# Side-chain replacements in a nanobody against a bacterial acetyltransferase

The target was bacterial 2,3,4,5-tetrahydropyridine-2,6-dicarboxylate N-acetyltransferase: MAINGPDVTLDHPAFIHPSAEIFGKVHIGRDASVWLNVVIRAENQSVEIGEGSNVQDFVMIHVGASTGTRIGRHCSIAHHSTVHGCTLGDNCLVGINVTIMDGAVIGKNCVIGGHSLITENTVIPDNSIVMGTPGRVVKTRNSFMQTRMNALAYVRNAKAYAAGRYREWDQPEFVAAMMAARAEFEREMAEAESAMAEQNAT

The starting binder was a 118-residue nanobody: EVKLVESGGGLVQPGGSLRLSCAASGFTIMFYIMGWYRQTPGKQRDLVADITNSGDTDYGDSVKGRFTISRDNTKNTVYLQMNSLKPEDTAVYYCAATSLELLEPAYWGQGTQVTVSS

Co-folded model of the target and the binder:
């Protein structure tokens, strides 16, 4: 079991690896997962990790002096990244070894390419592809299907790890399960687009 | 073993059509941005087209309107329909898979030659 401080709250996460160190006001949502050697600390603000999001090996999550960290639903935070006092909207993928600093606000369906630096108070719109040090939007592209599918793959792998199975992605049923979920993800994407259209129309 | 294998190249007259295929094995393409690049001798590989899992496409300016990229995730295959071919389209065409985590091509095929001449 992971080592958790007394202020951590859990809402049925899929998996928290025992090597993870989680302290302070941290909320971990349903089907979220926290992987090997992750460190999460929220001594003076809070950290929220949304439903179905994955925090991969060696990720560091901390807070800023005046900003907490909020990670939306179905996000993937890839290996070795630092997420520090910022807000990520739903369905983002943060690439390998990315740094996101205090007050940055990243919209929905974004992909942050590996080794990027998102500096303080940077605002990244929905549906952005970001690269560089410092990070800049290089393309507008709705990445929902790719990032949502990646997040589901991690939910399945997290549940397999919790059950002592370490080769889930190698199983024939994996591809079938991902294909079966595709229609639901298409509906989620359509609902999100409809909600945006309603918001903009009135 | 991860492999991308292109097929469908060849010699064609100007105005003709070709359909390239790229079969992936050893990984599933559903987590990758799939693309076609082309290279002439002495030059860097140029993006011809790419396609996301949701079907969003991007094309190089010189092929827009003439080429169509598509993917079939269940067959683990990507296609490039090339219409109205011009001598300038002569190149080696490469299939590539780009990971979201790095946004750089992670895997490349060996290439297939397309030659457009009369």
């Amino acid at each position: 079991m992971a080592i958790n401080g007394p202020d951590v709250t859990l809402d049925h996460p899929a998996f928290i690896h025992p090597s993870a160190e989680i302290f302070g006001k941290v909320h971990i949502g349903r089907d979220a997962s926290v992987w090997l050697n992750v460190v999460i600390r929220a001594e003076n603000q809070s950290v929220e990790i949304g439903e179905g999001s994955n925090v991969q090996d060696f990720v560091m999550i901390h807070v800023g002096a005046s900003t907490g960290t909020r990670i939306g639903r179905h996000c993937s935070i890839a290996h070795h990244s630092t997420v520090h006092g910022c807000t990520l909207g739903d369905n983002c993928l943060v690439g390998i070894n990315v740094t996101i600093m205090d007050g940055a606000v990243i919209g929905k369906n974004c992909v942050i390419g590996g080794h990027s630096l998102i500096t303080e108070n940077t605002v990244i719109p929905d549906n952005s592809i970001v690269m560089g040090t410092p990070g800049r939007v290089v393309k507008t592209r709705n990445s929902f299907m790719q990032t949502r599918m990646n997040a589901l793959a991690y939910v399945r792998n997290a549940k397999a790890y919790a059950a002592g199975r370490y080769r889930e992605w190698d199983q024939p049923e994996f591809v079938a399960a991902m294909m079966a979920a595709r229609a639901e993800f298409e509906r989620e994407m359509a609902e999100a687009e409809s909600a945006m259209a309603e918001q903009n129309a009135t | 073993e991860v492999k991308l294998v292109e097929s469908g190249g060849g010699l064609v007259q100007p105005g003709g059509s070709l359909r390239l295929s790229c079969a992936a094995s050893g990984f599933t393409i559903m987590f990758y941005i799939m693309g076609w690049y082309r290279q002439t001798p002495g030059k860097q590989r140029d993006l011809v087209a790419d396609i996301t899992n949701s079907g969003d496409t991007d094309y190089g300016d010189s092929v827009k309107g003439r080429f169509t990229i598509s993917r079939d995730n269940t067959k683990n295959t990507v296609y490039l329909q090339m219409n109205s071919l011009k001598p300038e389209d002569t190149a080696v065409y490469y299939c590539a898979a780009t990971s979201l985590e790095l946004l750089e091509p992670a895997y490349w095929g060996q290439g297939t030659q397309v030659t457009v001449s009369s």

The site spanned helices, strands and loops. The nanobody's CDR1 loop lay against a hydrophobic helical patch around the target's Met149, Phe174 and Met178. CDR2 faced the target's Lys139 and Arg141, while CDR3 reached its Ile96, Val111 and Met131. Numbering is sequential along each chain and follows no antibody scheme.

All structures and binding effects came from computation, not experiment. Each round began from the best design so far, the parent sequence.

## Round 1: Leucine, asparagine and arginine in place of Phe31, Tyr32 and Glu101

Together, these replacements rendered the binder less sticky in the prediction. Phe31 had touched the target's Met149, Asn150, Ala153, Phe174 and Met178, whereas the smaller leucine reached only Ala153. Asn32 made no steady contact, and CDR2 lost contacts with the target's Arg141 and Arg182.

Arg101 kept glutamate's contacts and added hydrogen bonds to the target's His79 and Tyr154. The lost aromatic packing may have outweighed these, though no single replacement could be blamed.

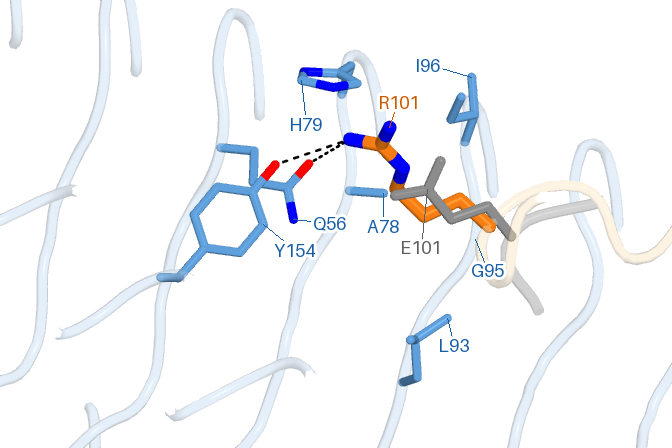
Arginine (orange) in place of Glu101 (gray), with target residues in blue, including His79, Ile96 and Tyr154. Each close-up shows one of several predicted models, with close polar atoms joined by dashes; a bond that most other predictions lack is treated as absent in the text.

## Round 2: Asparagine, lysine and leucine in place of Ser54, Glu104 and Ala106

With these changes made, the nanobody was predicted to bind better, and it became the parent sequence. Asn54 rested on the target's Met145, as serine had. Glu104 had grazed the target's Met131, but neither Lys104 nor Leu106 held a steady contact.

Nearby, the binder's Asn53 and Leu102 gained packing against the target's Met145 and Ile96, respectively, while its Glu101 lost touch with the target's Ala78. The benefit may therefore have been indirect.

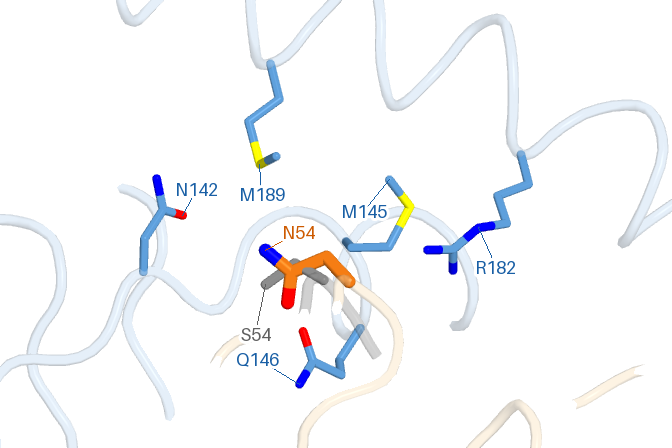
Asparagine in place of Ser54, with the target's Met145, Gln146 and Arg182.

## Round 3: Leucine in place of Thr52

Between the parent sequence and the leucine variant, the better predicted binder was the variant, which was carried forward. Both side chains lay against the target's Arg141 and Gln146, although leucine gave up threonine's hydrogen bond to Gln146. The binder's Asp56 gained a backbone hydrogen bond to Arg141, and its Asn53 lost a hydrogen bond to the target's Arg182. Arginine and glutamine have nonpolar stems, which the larger leucine may have covered more fully.

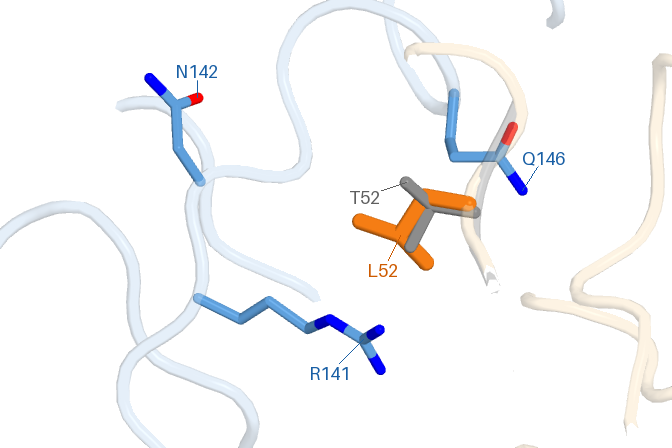
Leucine in place of Thr52, with the target's Arg141, Asn142 and Gln146.

## Round 4: Glutamate in place of Asp58

Glutamate left the modelled binder about as sticky as before, so aspartate stayed. Asp58 formed a salt bridge with the target's Lys139. The longer glutamate touched and formed salt bridges with both Lys139 and nearby Arg141. The extra pairing perhaps added little because the binder's Asp50 and Asp56 already engaged that arginine.

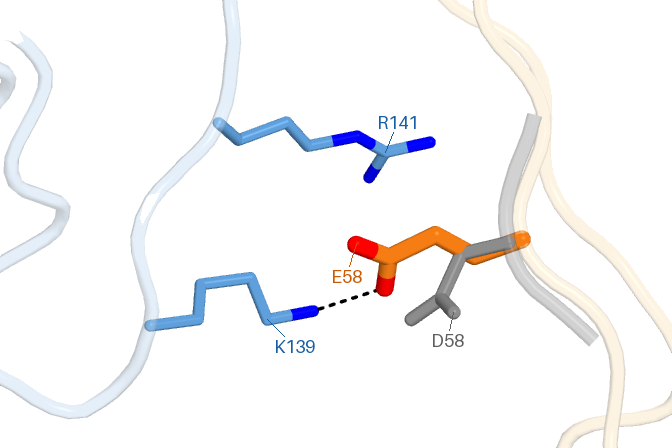
Glutamate in place of Asp58, with the target's Lys139 and Arg141.

## Round 5: Aspartate in place of Tyr32

With aspartate here, the nanobody was expected to bind far worse. Tyrosine had only brushed the target's Gln146. Aspartate pressed against it, while the binder's Phe31 lost contact with the target's Phe174. Partly burying a charge may have been costly, or the tyrosine ring may have supported the shape of CDR1.

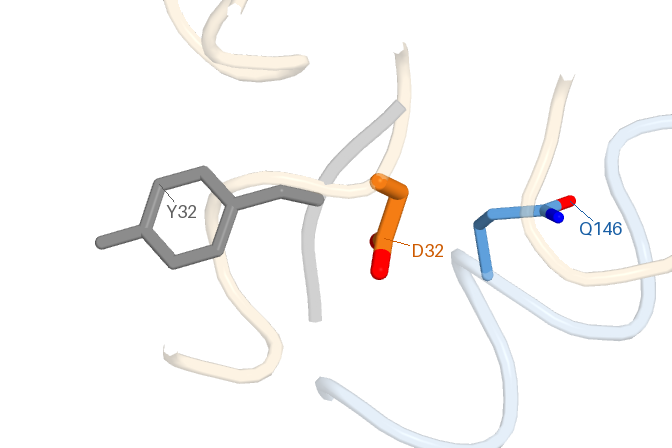
Aspartate in place of Tyr32, with the target's Gln146.

## Round 6: Histidine in place of Leu103

Of the parent sequence and the histidine variant, the parent was by far the better computed binder. Leucine sat against the target's Val111, Gly113 and Met131. Histidine kept Met131 but traded the other two for the target's Ile129. Its flat, polar ring probably suited this greasy surface less well than a branched hydrocarbon did.

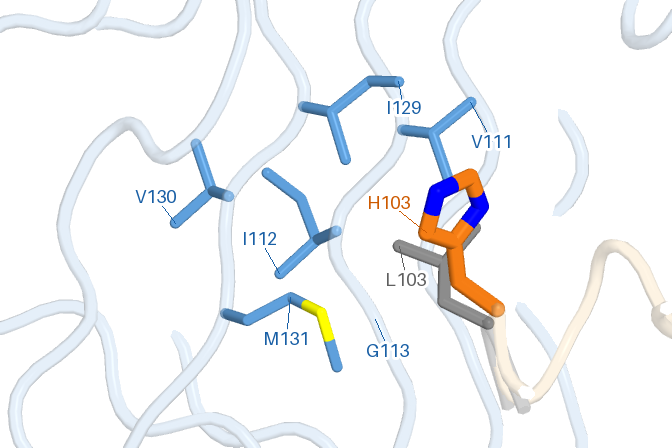
Histidine in place of Leu103, with the target's Val111, Gly113, Ile129 and Met131.

## Round 7: Serine in place of Leu103

Serine made the binder far less sticky in the model. The short, polar side chain only skimmed the target's Val111, Gly113 and Met131, where leucine had fitted closely. Together with the histidine result, this suggested a need for hydrophobic bulk, and Leu103 remained.

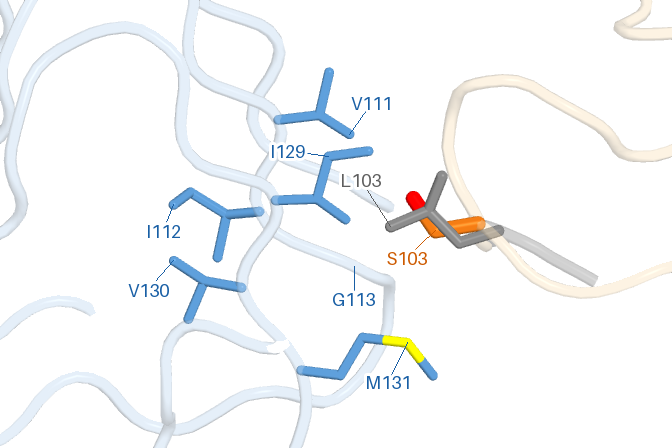
Serine in place of Leu103, with the target's Val111, Gly113 and Met131.

## Round 8: Glutamine in place of Thr57

Given glutamine, the nanobody was predicted to bind about equally well, and the parent sequence stood. Both residues made only glancing contact with the target's Arg141, so the added length apparently found nothing useful to hold.

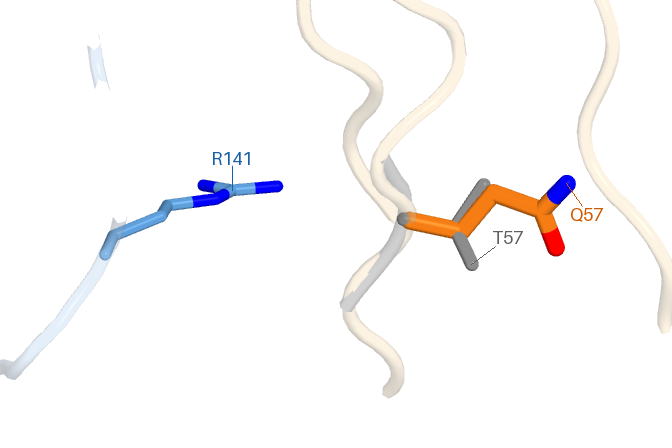
Glutamine in place of Thr57, with the target's Arg141.

## Round 9: Tyrosine in place of Asp58

Between the parent sequence and the tyrosine variant, the prediction favored the parent by a wide margin. The salt bridge to the target's Lys139 disappeared, and the ring scarcely met that lysine or Arg141. Since glutamate had been tolerated, negative charge seemed to matter more here than exact length.

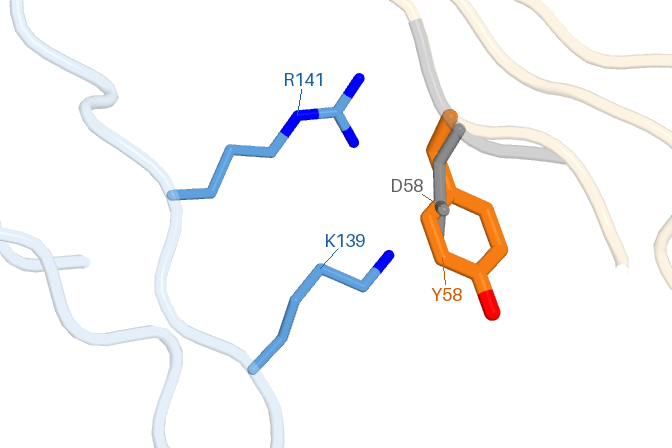
Tyrosine in place of Asp58, with the target's Lys139 and Arg141.

## Round 10: Tryptophan, serine and tyrosine in place of Asp56, Leu100 and Glu101

This combination rendered the binder far less sticky by computation. In the parent sequence, Asp56 formed a salt bridge with the target's Arg141, and Leu100 lay against the target's Leu93, Gln146 and Thr147. Glu101 made backbone-to-backbone hydrogen bonds with the target's Ile96 and Gly114.

The variant could not be placed reliably on the target, so its contacts were unknown. Removing a charge pair and hydrophobic packing together was a plausible cause, but the three effects could not be separated.

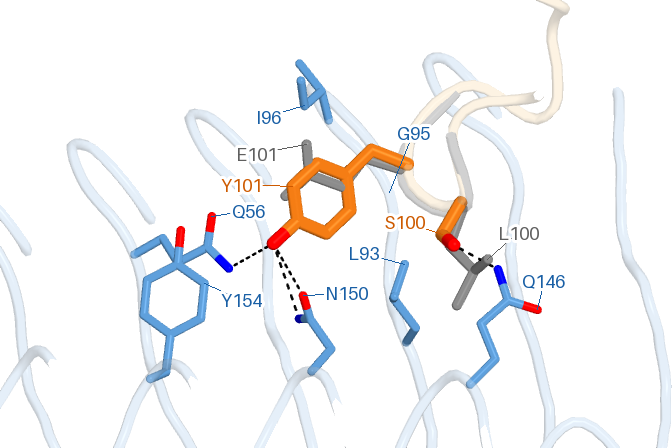
Tyrosine in place of Glu101 and serine in place of Leu100, with the target's Leu93, Ile96 and Gln146.

## Round 11: Serine in place of Asn54

With serine restored, the nanobody was predicted to bind better, and this became the parent sequence. Both residues leaned on the target's Met145, so the contacts did not explain the difference. The result suggested that round 2 had owed its gain to the other replacements.

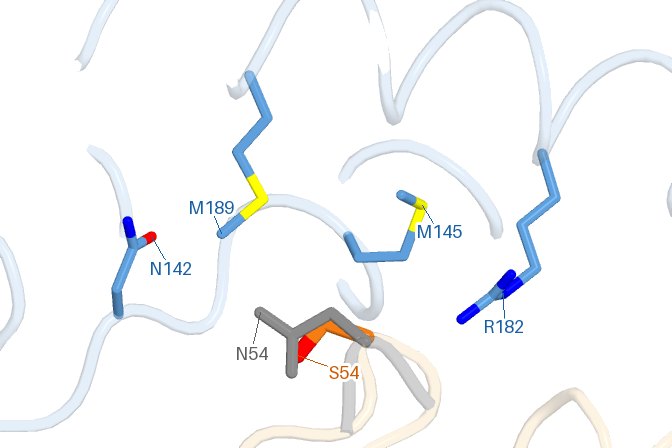
Serine in place of Asn54, with the target's Met145, Arg182 and Met189.

## Round 12: Alanine in place of Leu106

Of the parent sequence and the alanine variant, neither was the clearly better predicted binder, and leucine stayed. Neither side chain had a lasting contact with the target. By elimination, Lys104 was the likeliest source of the gain in round 2, although it was never tested alone.

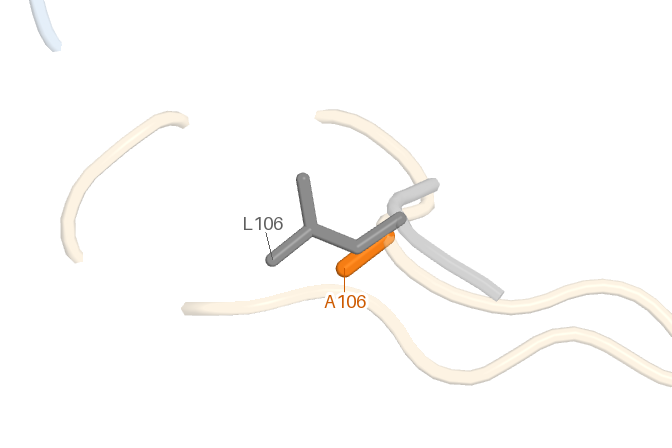
Alanine in place of Leu106, with no target residue close enough to be drawn.

## Round 13: Glutamate in place of Asp58, alongside Ser54

In the updated parent sequence, glutamate again left predicted stickiness about the same and was not kept. It paired with the target's Lys139 and Arg141, where aspartate reached only the lysine, and the binder's Asn73 gained contact with the target's Met179. As before, extra contacts brought no evident advantage.

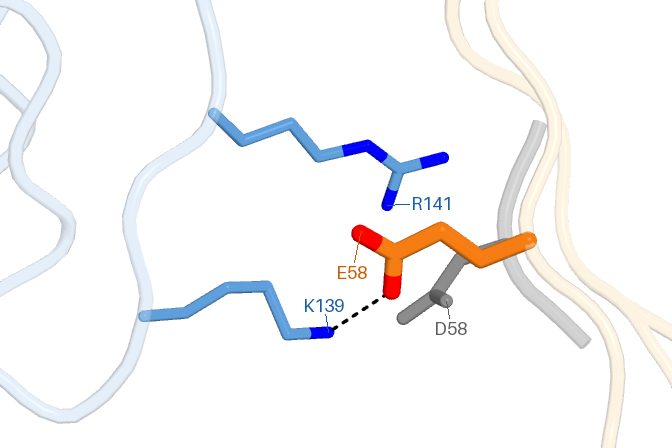
Glutamate in place of Asp58, beside the target's Lys139 and Arg141.

## Round 14: Tyrosine in place of Asn53

With this replacement made, the nanobody was expected to bind about as well, so asparagine remained. Tyrosine preserved the backbone hydrogen bonds to the target's Gln146 and Arg182. Its packing on the target kept Met145 but shifted from Gln146 to Met149 and Arg182.

The binder's Ser54 gained a backbone hydrogen bond to Arg182, while its Met30 and Phe31 both lost contact with Met149. The gains and losses may have cancelled.

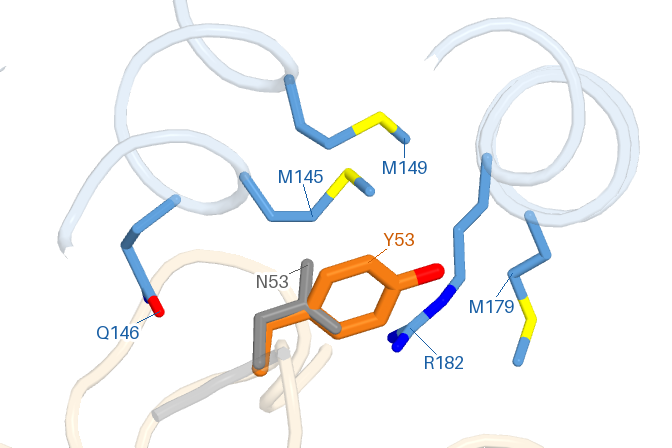
Tyrosine in place of Asn53, with the target's Met145, Gln146, Met149 and Arg182.

## Round 15: Threonine in place of Ile51

Between the parent sequence and the threonine variant, neither led in computed binding, and isoleucine was retained. Both residues just grazed the target's Arg141. The binder's Ser54 gained packing against the target's Met189, while its Asp56 lost the backbone hydrogen bond to Arg141, apparently an even trade.

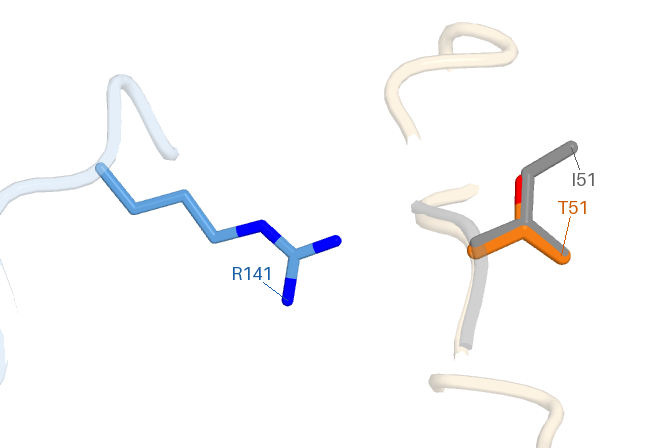
Threonine in place of Ile51, with the target's Arg141.

## What this target wants from a binder

The best design came from round 11 and was predicted to bind far better than the start. It carried leucine in place of Thr52, lysine in place of Glu104 and leucine in place of Ala106, and its interface was modelled with confidence.

Its sequence was: EVKLVESGGGLVQPGGSLRLSCAASGFTIMFYIMGWYRQTPGKQRDLVADILNSGDTDYGDSVKGRFTISRDNTKNTVYLQMNSLKPEDTAVYYCAATSLELLKPLYWGQGTQVTVSS

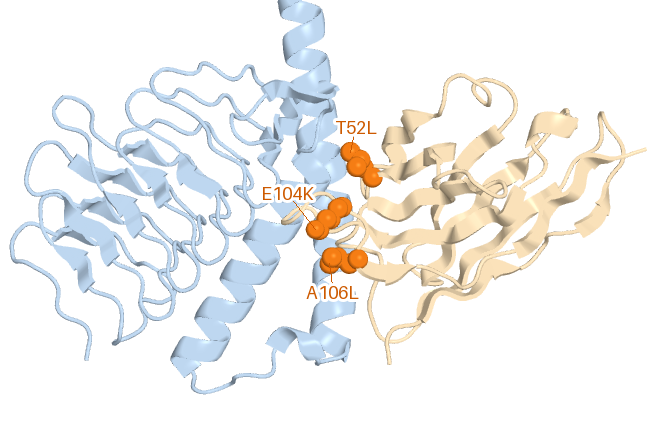
The whole final complex, with the target pale blue, the binder pale orange and the side chains that differ from the start as orange spheres.

The predictions favored hydrophobic side chains on two patches. The binder's Met30 and Phe31 covered the target's methionine-rich helical surface, with Tyr32 preferred beside them. In CDR3, Leu100, Leu102 and Leu103 covered the strands and loops, while Glu101 supplied backbone hydrogen bonds.

In CDR2, the favored design set acidic residues at 50, 56 and 58 against the target's Lys139 and Arg141, with either acid serving at 58. Leucine was preferred at 52 and serine at 54. Binder positions 51, 53, 57 and 106 tolerated the alternatives tried. The predictions argued most clearly against a polar residue at 103, aspartate at 32, and trading the charge at 58 for an aromatic ring.